# A nanobody at the surface of a peptidase

A single tyrosine stands in the helical part of this binding site, flanked in sequence by a leucine and a glutamate. The target is a peptidase, possibly just one domain of it, and the binder is a 116-residue nanobody. All structures and binding outcomes here come from computation, and none is measured.

Target: MIASFRHKGLKKLYEQGDRSKIAADYADKIERILARLDQAADPADMDLPGYRLHGLKGDLKGFWSVTVSGNWRIIFRFDDGHADDVDLIDYH

Starting nanobody: QVQLQESGGGLVQAGGSLRLSCAASGNTYSISSMGWYRQAPGKEREFVAGINDRGTSYADSVKGRFTISRDNAKNTVYLQMNSLKPEDTAVYYCAARLAGELRFYWGQGTQVTVSS

Here is the predicted structure of the unmutated complex.
């Protein structure tokens, strides 16, 4: 389950299937990531080939990161069986 | 394709309780999760509670007051709402997601009004 989003475009995609705020080249991958995250019971369920799941440090301590493409990441917190503060960031 | 029908909404005094129900019909075998969202006037729809085969989840604002449960034989989810507050006033929507689909299927909503 995903309880909250920092990114409004991801929220529209997750709740409504509305891709209009997501770059077309990434939309299929982002949908798959969100669908997997929706079913996750803990962060380890996101440890799939090509996702490069890892914990973040510094200002984003407490977040997990998975790779969308290139420098783009989906980041999230995970608490009590759900993901929170889901965001799409450009991580150089 | 799945259809969702909510029931149990109404007017209740603060501190009171309500139980919402959501019956699913159609392609219910493929349902991967169900949940409750709510929308107050002028606000975005927000998550309340969810349930799947891995467990339950609650928004922080309702933890300890609301309980989601499921009757798999009836393809029905329930939301027990206790210790209701005026800020819980909203239209409550049932949502279901089918396996392999990102979007939710939504019910028509049921009004919950909590008076002080």
């Amino acid at each position: 389950m995903i309880a909250s989003f920092r990114h409004k475009g991801l929220k529209k995609l997750y709740e409504q299937g509305d891709r209009s705020k997501i770059a077309a080249d990434y939309a299929d991958k982002i949908e798959r990531i969100l669908a997997r995250l929706d079913q996750a019971a803990d962060p380890a369920d996101m440890d799939l080939p090509g996702y490069r799941l890892h914990g973040l440090k510094g200002d984003l301590k407490g977040f997990w990161s998975v790779t969308v493409s290139g420098n783009w990441r989906i980041i999230f917190r995970f608490d009590d069986g759900h993901a929170d503060d889901v965001d799409l960031i450009d991580y150089h | 394709q799945v259809q969702l029908q909510e029931s149990g909404g109404g007017l209740v005094q603060a501190g009171g309780s309500l139980r919402l129900s959501c019956a699913a019909s159609g392609n219910t075998y493929s349902i991967s999760s169900m949940g409750w969202y709510r929308q107050a006037p002028g606000k975005e729809r927000e998550f309340v509670a969810g349930i799947n085969d891995r467990g339950t989840s609650y928004a922080d604002s309702v933890k300890g007051r609301f309980t989601i449960s499921r009757d798999n034989a009836k393809n029905t989810v329930y939301l027990q709402m206790n210790s209701l507050k005026p800020e819980d006033t909203a239209v409550y929507y049932c949502a279901a997601r089918l396996a392999g689909e990102l979007r939710f299927y939504w019910g028509q909503g049921t009004q919950v009004t909590v008076s002080s």

Numbering is sequential along each chain, with no antibody scheme applied.

The tyrosine is the target's Y14. In the starting model, the binder's CDR3 meets it and nearby helical residues, while CDR2 reaches the target's N-terminal M1, along with A41, D45 and H82. The framework contributes salt bridges from E44 and K63 to the target's K8 and D80, respectively. Each variant adds one mutation to the running best, which at first is the starting nanobody.

## CDR1 and CDR3 against the helices

Of the two, the running best and the S32Y variant, neither is predicted to be the better binder. The binder's S32, in CDR1, only grazes the target's Q39, whereas tyrosine rests against it. The added contact brings no evident benefit, and serine stays.

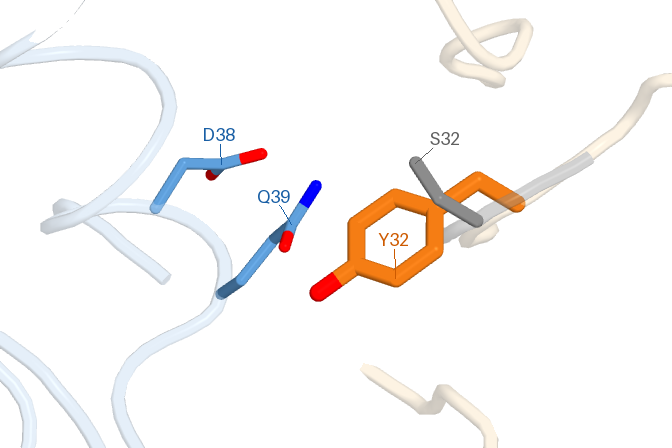
S32Y near the target's D38 and Q39, with the old side chain gray, the new one orange and target residues blue. Only one of the repeated predictions is pictured each time, with dashes for its possible hydrogen bonds; the description keeps to bonds found in a majority of the models.

The L102V variant, set against the running best, is a weaker binder in the prediction. In CDR3, L102 lies on a largely nonpolar patch formed by the target's L13, Y14, E31, L34 and A35. The valine complex cannot be modelled reliably, but a shorter side chain plausibly fails to fill that space.

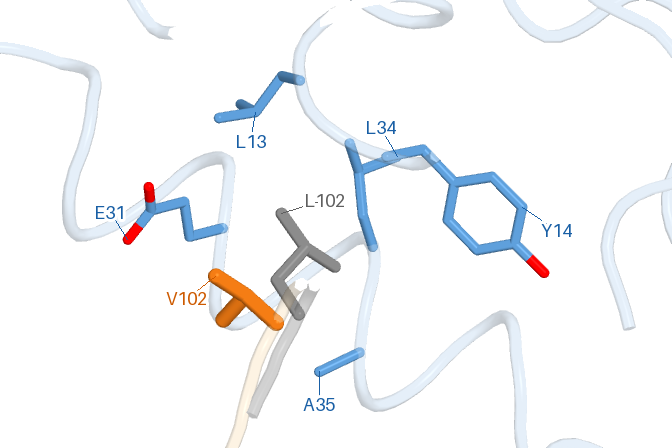
L102V with the target's L13, Y14, E31, L34 and A35.

F104W yields a binder that, compared to the running best, is expected to grip the target far less firmly. The phenylalanine, also in CDR3, leans on the target's Y14 and E15. Tryptophan gives no dependable model, and its larger ring system may not fit beside that helix.

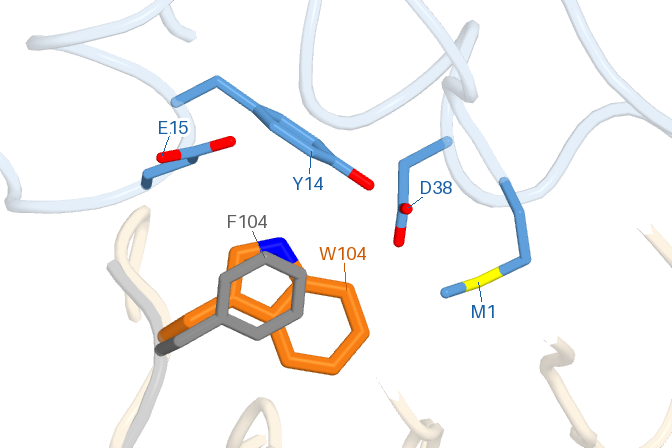
F104W with the target's M1, Y14, E15 and D38.

## Around the target's N-terminus and D38

If G50I is introduced, the predicted verdict for binding is severe impairment. G50, in the binder's CDR2, just brushes the target's M1. With isoleucine the complex is uncertain, perhaps because a branched side chain crowds a spot where glycine needs no room.

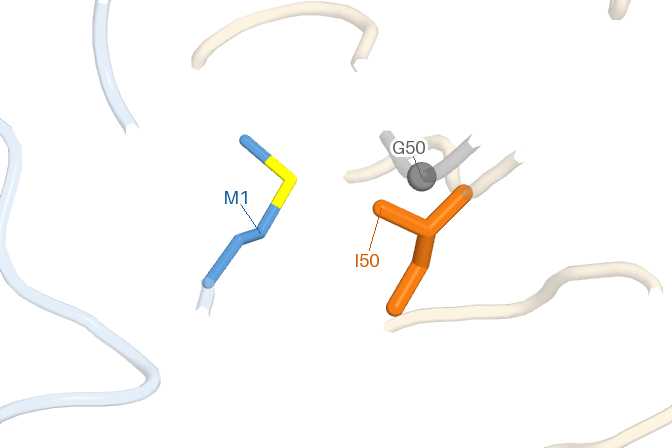
G50I beside the target's M1.

Under R97Q, computed affinity for the target goes down sharply. R97, in CDR3, lies against the target's Y14 and D38, hydrogen-bonding to the backbone of the former and forming a salt bridge with the latter. Glutamine is shorter and uncharged, so it cannot supply that bridge, and no convincing arrangement emerges.

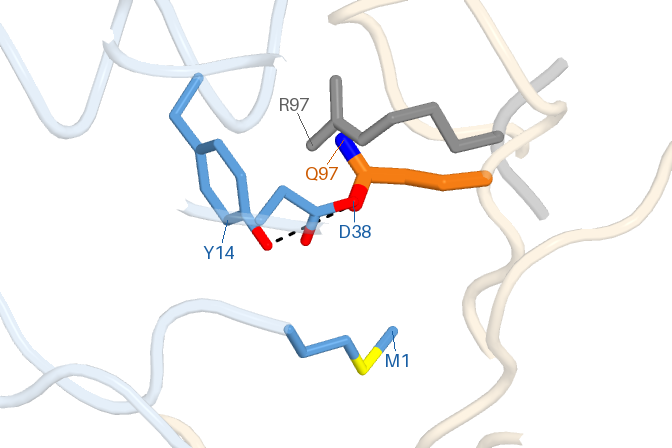
R97Q with the target's M1, Y14 and D38.

## The margins of CDR2 and CDR3

Of the two, the running best and the Y58S variant, the better predicted binder is the variant. Tyrosine and serine alike make only glancing contact with the target's H82 from this CDR2 position. The gains appear nearby, where the binder's R54 now hydrogen-bonds to the target's Q39 backbone and its S57 to H82. Removing the ring may let the loop settle, and Y58S is carried forward.

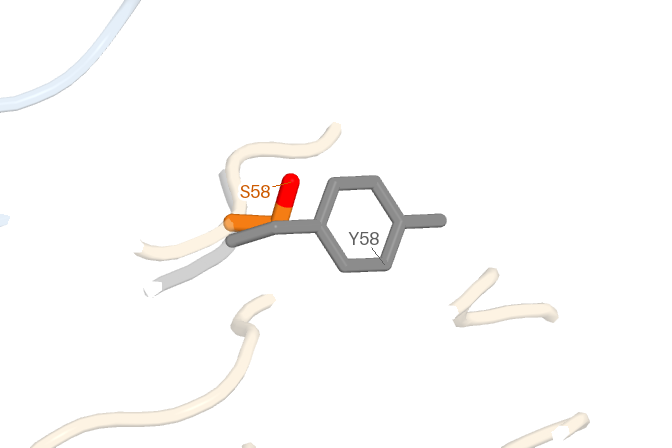
Y58S, with no target residue close enough to be drawn.

The R103L variant, set against the running best, is modelled as a weaker binder. This CDR3 arginine rests on the target's Q16, while leucine merely skims Q16 and G17. The binder's S32 gains a hydrogen bond to the target's Q39, but R54 loses its bond to that residue, S57 leaves the target's M1, and F104 loses a backbone hydrogen bond with the target's E15. Such scattered changes suggest that the whole nanobody shifts.

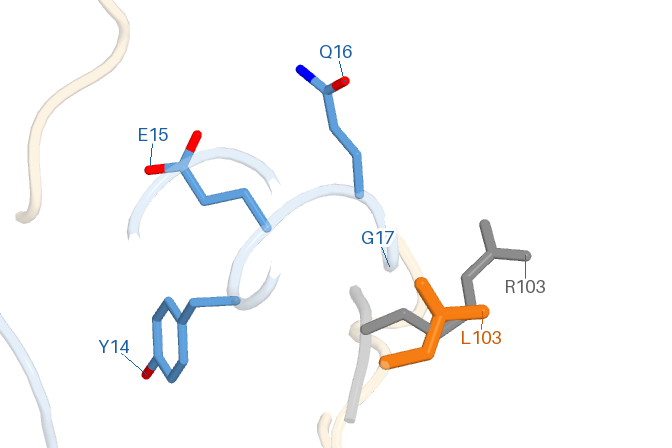
R103L with the target's Y14, E15, Q16 and G17.

G50Y yields a binder predicted to grip the target much less firmly than the running best. Where glycine lightly meets the target's M1, tyrosine leaves the complex unresolved. As with isoleucine, lack of space is the likely cause.

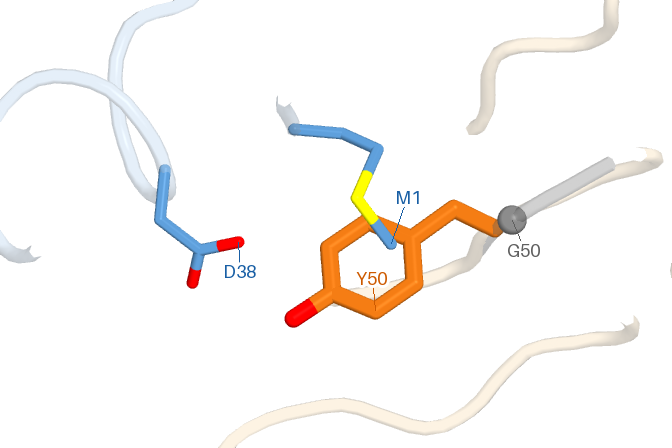
G50Y with the target's M1 and D38.

If S58D is introduced, the computed verdict is a large impairment. The binder's serine scarcely reaches the target's H82, and the aspartate model is too uncertain to interpret. Repulsion from the target's D79, D80 and D84, close to H82 in sequence, is one possibility.

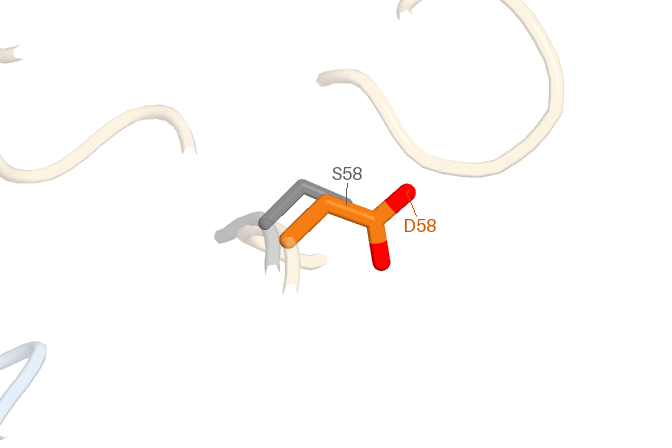
S58D, shown without target residues because none is near enough.

## The contacts at Y14, M1 and H82

Under R97G, predicted affinity goes down. Glycine gives up the hydrogen bond to the target's Y14 and the salt bridge to D38, and makes only faint contact with M1. The binder's Y37 and F47 move onto M1 and its S32 bonds to the target's Q39, but R54 loses its Q39 bond and S57 its hold on M1 and H82. Both replacements of R97 point to the value of a long, positive side chain, though the contacts do not explain why glycine costs less than glutamine.

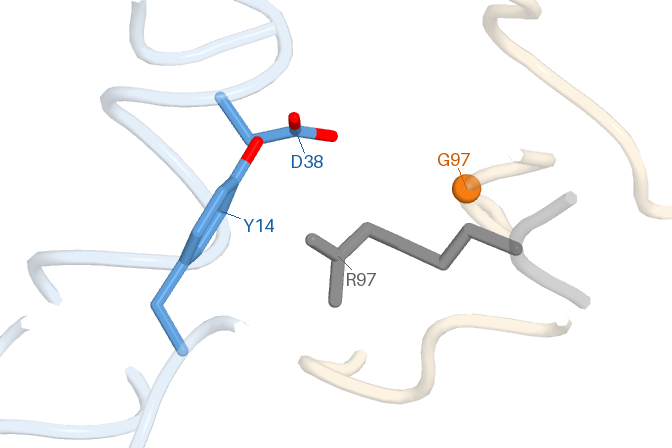
R97G with the target's Y14 and D38.

Of the two, the running best and the S57R variant, the prediction favors the running best. S57, in CDR2, nestles against the target's M1 and H82 and hydrogen-bonds to H82 and the D80 backbone. Arginine still touches M1 and H82 and adds I2, but it bonds instead to the backbone of M1 and I2. The new bonds apparently do not repay the loss of the old.

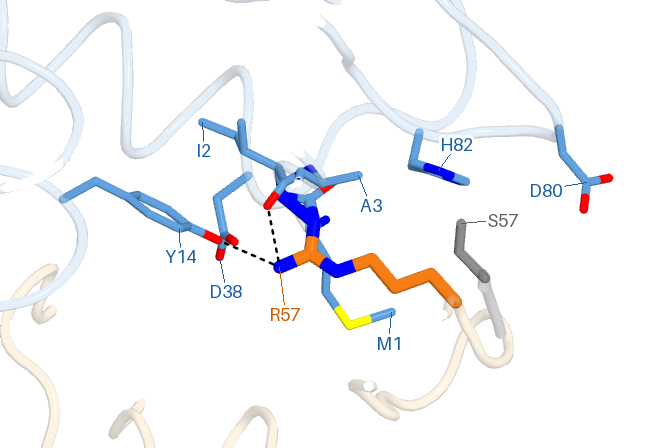
S57R with the target's M1, I2, A3, Y14, D38, D80 and H82.

The G55D variant, set against the running best, is expected to be a far weaker binder. This CDR2 glycine hardly contacts the target's M1, and aspartate produces no trustworthy complex. The loop may need glycine's backbone freedom, or the acidic surface nearby may reject the charge.

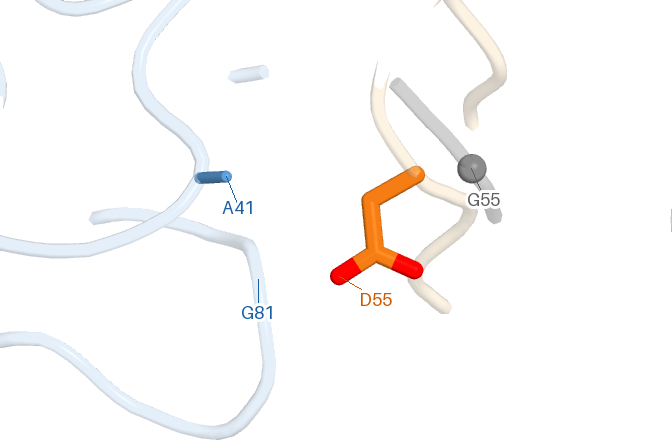
G55D with the target's A41 and G81.

S57D yields a binder that, compared to the running best, grips far less firmly in the calculation. Its placement is uncertain, so the fate of serine's contacts with the target's M1, D80 and H82 is unknown. A carboxylate cannot donate hydrogen bonds as a hydroxyl does, and it would probably sit close to the negative charge of D80.

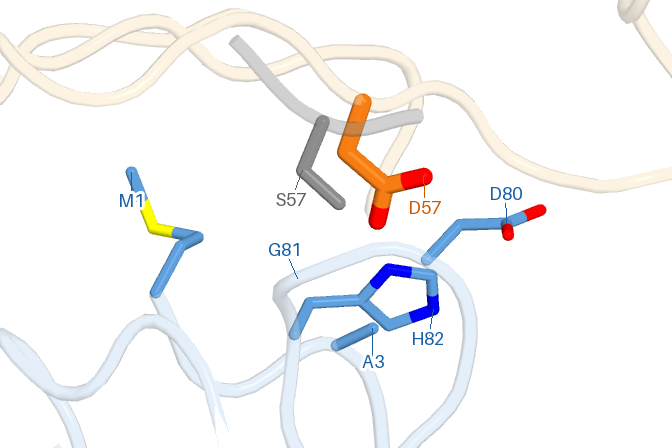
S57D with the target's M1, A3, D80, G81 and H82.

If F104G is introduced, the predicted verdict is impairment. The binder's F104 lies against the target's Y14 and E15 and shares a backbone-to-backbone hydrogen bond with E15, whereas glycine keeps no stable contact. The binder's F47 replaces S57 against the target's M1, and R54 loses its bond to the target's Q39. A side chain at 104 may help hold the backbone in position for bonding.

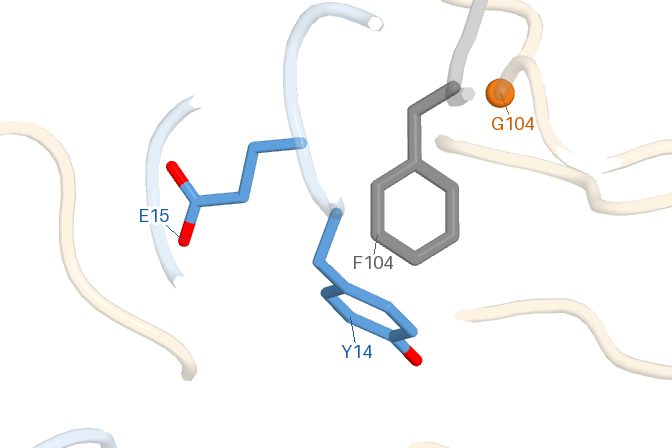
F104G beside the target's Y14 and E15.

## CDR2 between D45 and H82

Under S58W, modelled affinity falls steeply. Serine's contact with the target's H82 is minimal, and tryptophan gives no reliable structure. Since serine also outperforms tyrosine and aspartate, this binder position seems to suit a small, neutral residue.

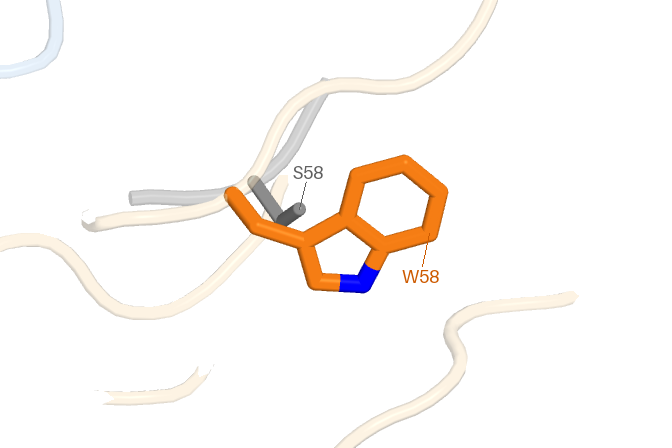
S58W, with no target residue within drawing range.

Of the two, the running best and the R54L variant, the running best is by far the better predicted binder. From CDR2, R54 rests on the target's A41, hydrogen-bonds to the Q39 backbone and forms a salt bridge with D45. Leucine's side chain can make neither polar interaction, which probably explains the loss, although its complex remains ill-defined.

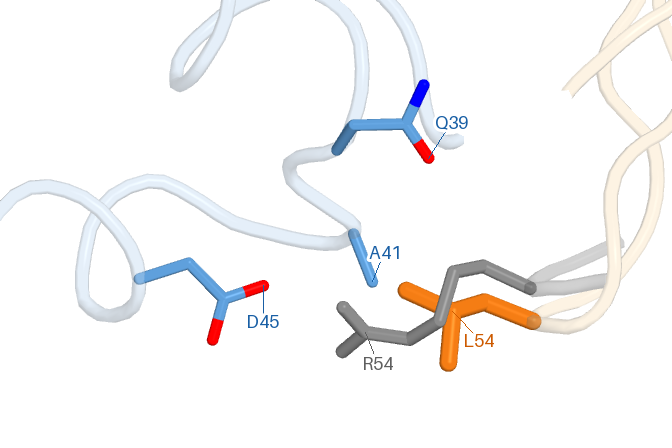
R54L with the target's Q39, A41 and D45.

The S57G variant, set against the running best, is computed to be a weaker binder. Serine's packing and hydrogen bonds give way to fleeting contact with the target's M1, D80 and H82. The binder's F47 moves against H82 and S58 gains a backbone hydrogen bond with it, apparently without making up the difference. Of the residues tried at 57, only serine combines small size with a hydroxyl.

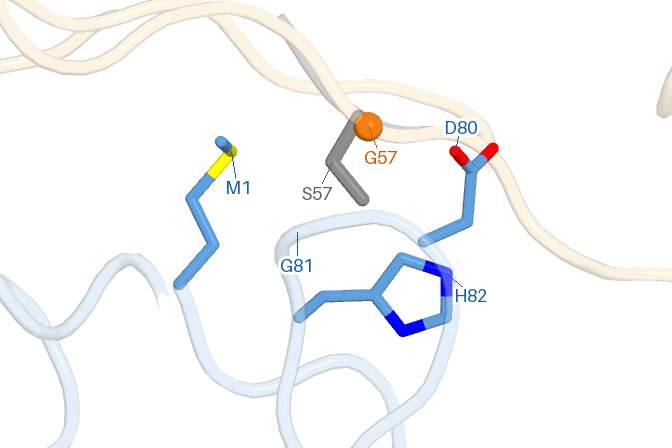
S57G with the target's M1, D80, G81 and H82.

## CDR3 on either side of Y14

F104N yields a binder predicted to grip the target much more firmly than the running best. Asparagine keeps the backbone hydrogen bond and packing with the target's E15 but gives up contact with Y14, and the binder's W106 loses its own bond to the E15 backbone. These contacts do not explain the gain. Given the results for tryptophan and glycine, a modest polar side chain may support the backbone without crowding it. F104N joins Y58S in the running best.

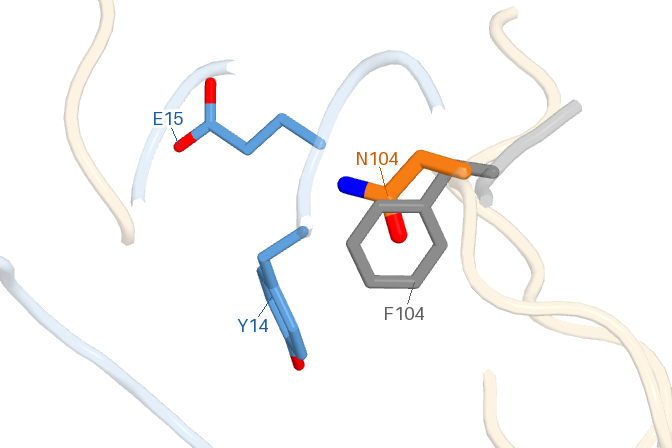
F104N beside the target's Y14 and E15.

If L102F is introduced, the predicted verdict is improvement. Phenylalanine meets the same target residues as leucine: L13, Y14, E31, L34 and A35. The ring probably fills this patch more completely, in keeping with the poorer result for valine. The gain comes even though the binder's E44 stops packing against the target's K8 and its D60 approaches the like-charged D84 of the target. L102F is kept.

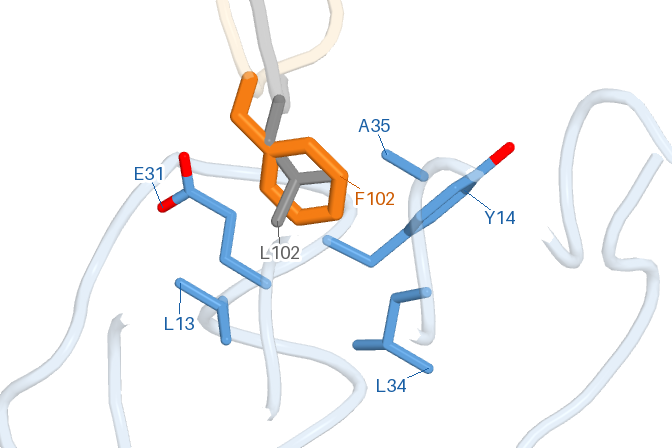
L102F with the target's L13, Y14, E31, L34 and A35.

## The assembled interface

The best design overall is Y58S/L102F/F104N. It is predicted to bind far better than the starting nanobody, and its interface is modelled with confidence.

Final nanobody: QVQLQESGGGLVQAGGSLRLSCAASGNTYSISSMGWYRQAPGKEREFVAGINDRGTSSADSVKGRFTISRDNAKNTVYLQMNSLKPEDTAVYYCAARLAGEFRNYWGQGTQVTVSS

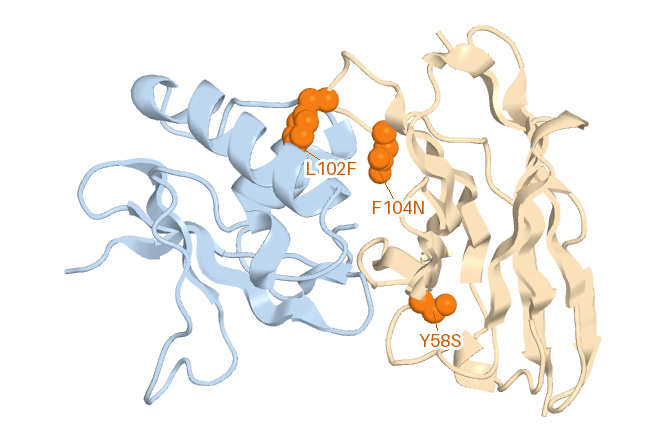
The final complex, with the target pale blue, the binder pale orange and the side chains that differ from the start as orange spheres.

The predictions favor a binder anchored by arginines, with R97 reaching the target's Y14 and D38, and R54 reaching Q39 and D45. They favor a large nonpolar side chain at binder position 102, best of all phenylalanine among those tried, over the target's L13, Y14, L34 and A35. Asparagine is preferred at 104, against the target's E15, and arginine at 103, against Q16. Framework salt bridges from E44 to the target's K8 and K11, and from K63 to D80, complete the modelled interface, though no variant tests them.

Facing the target's M1 and H82, the predictions favor a compact CDR2, with glycine at 50 and 55 and serine at 57 and 58. They argue against bulk at 50, 58 or 104, aspartate at 55, 57 or 58, loss of either anchoring arginine, valine at 102 and glycine at 57 or 104.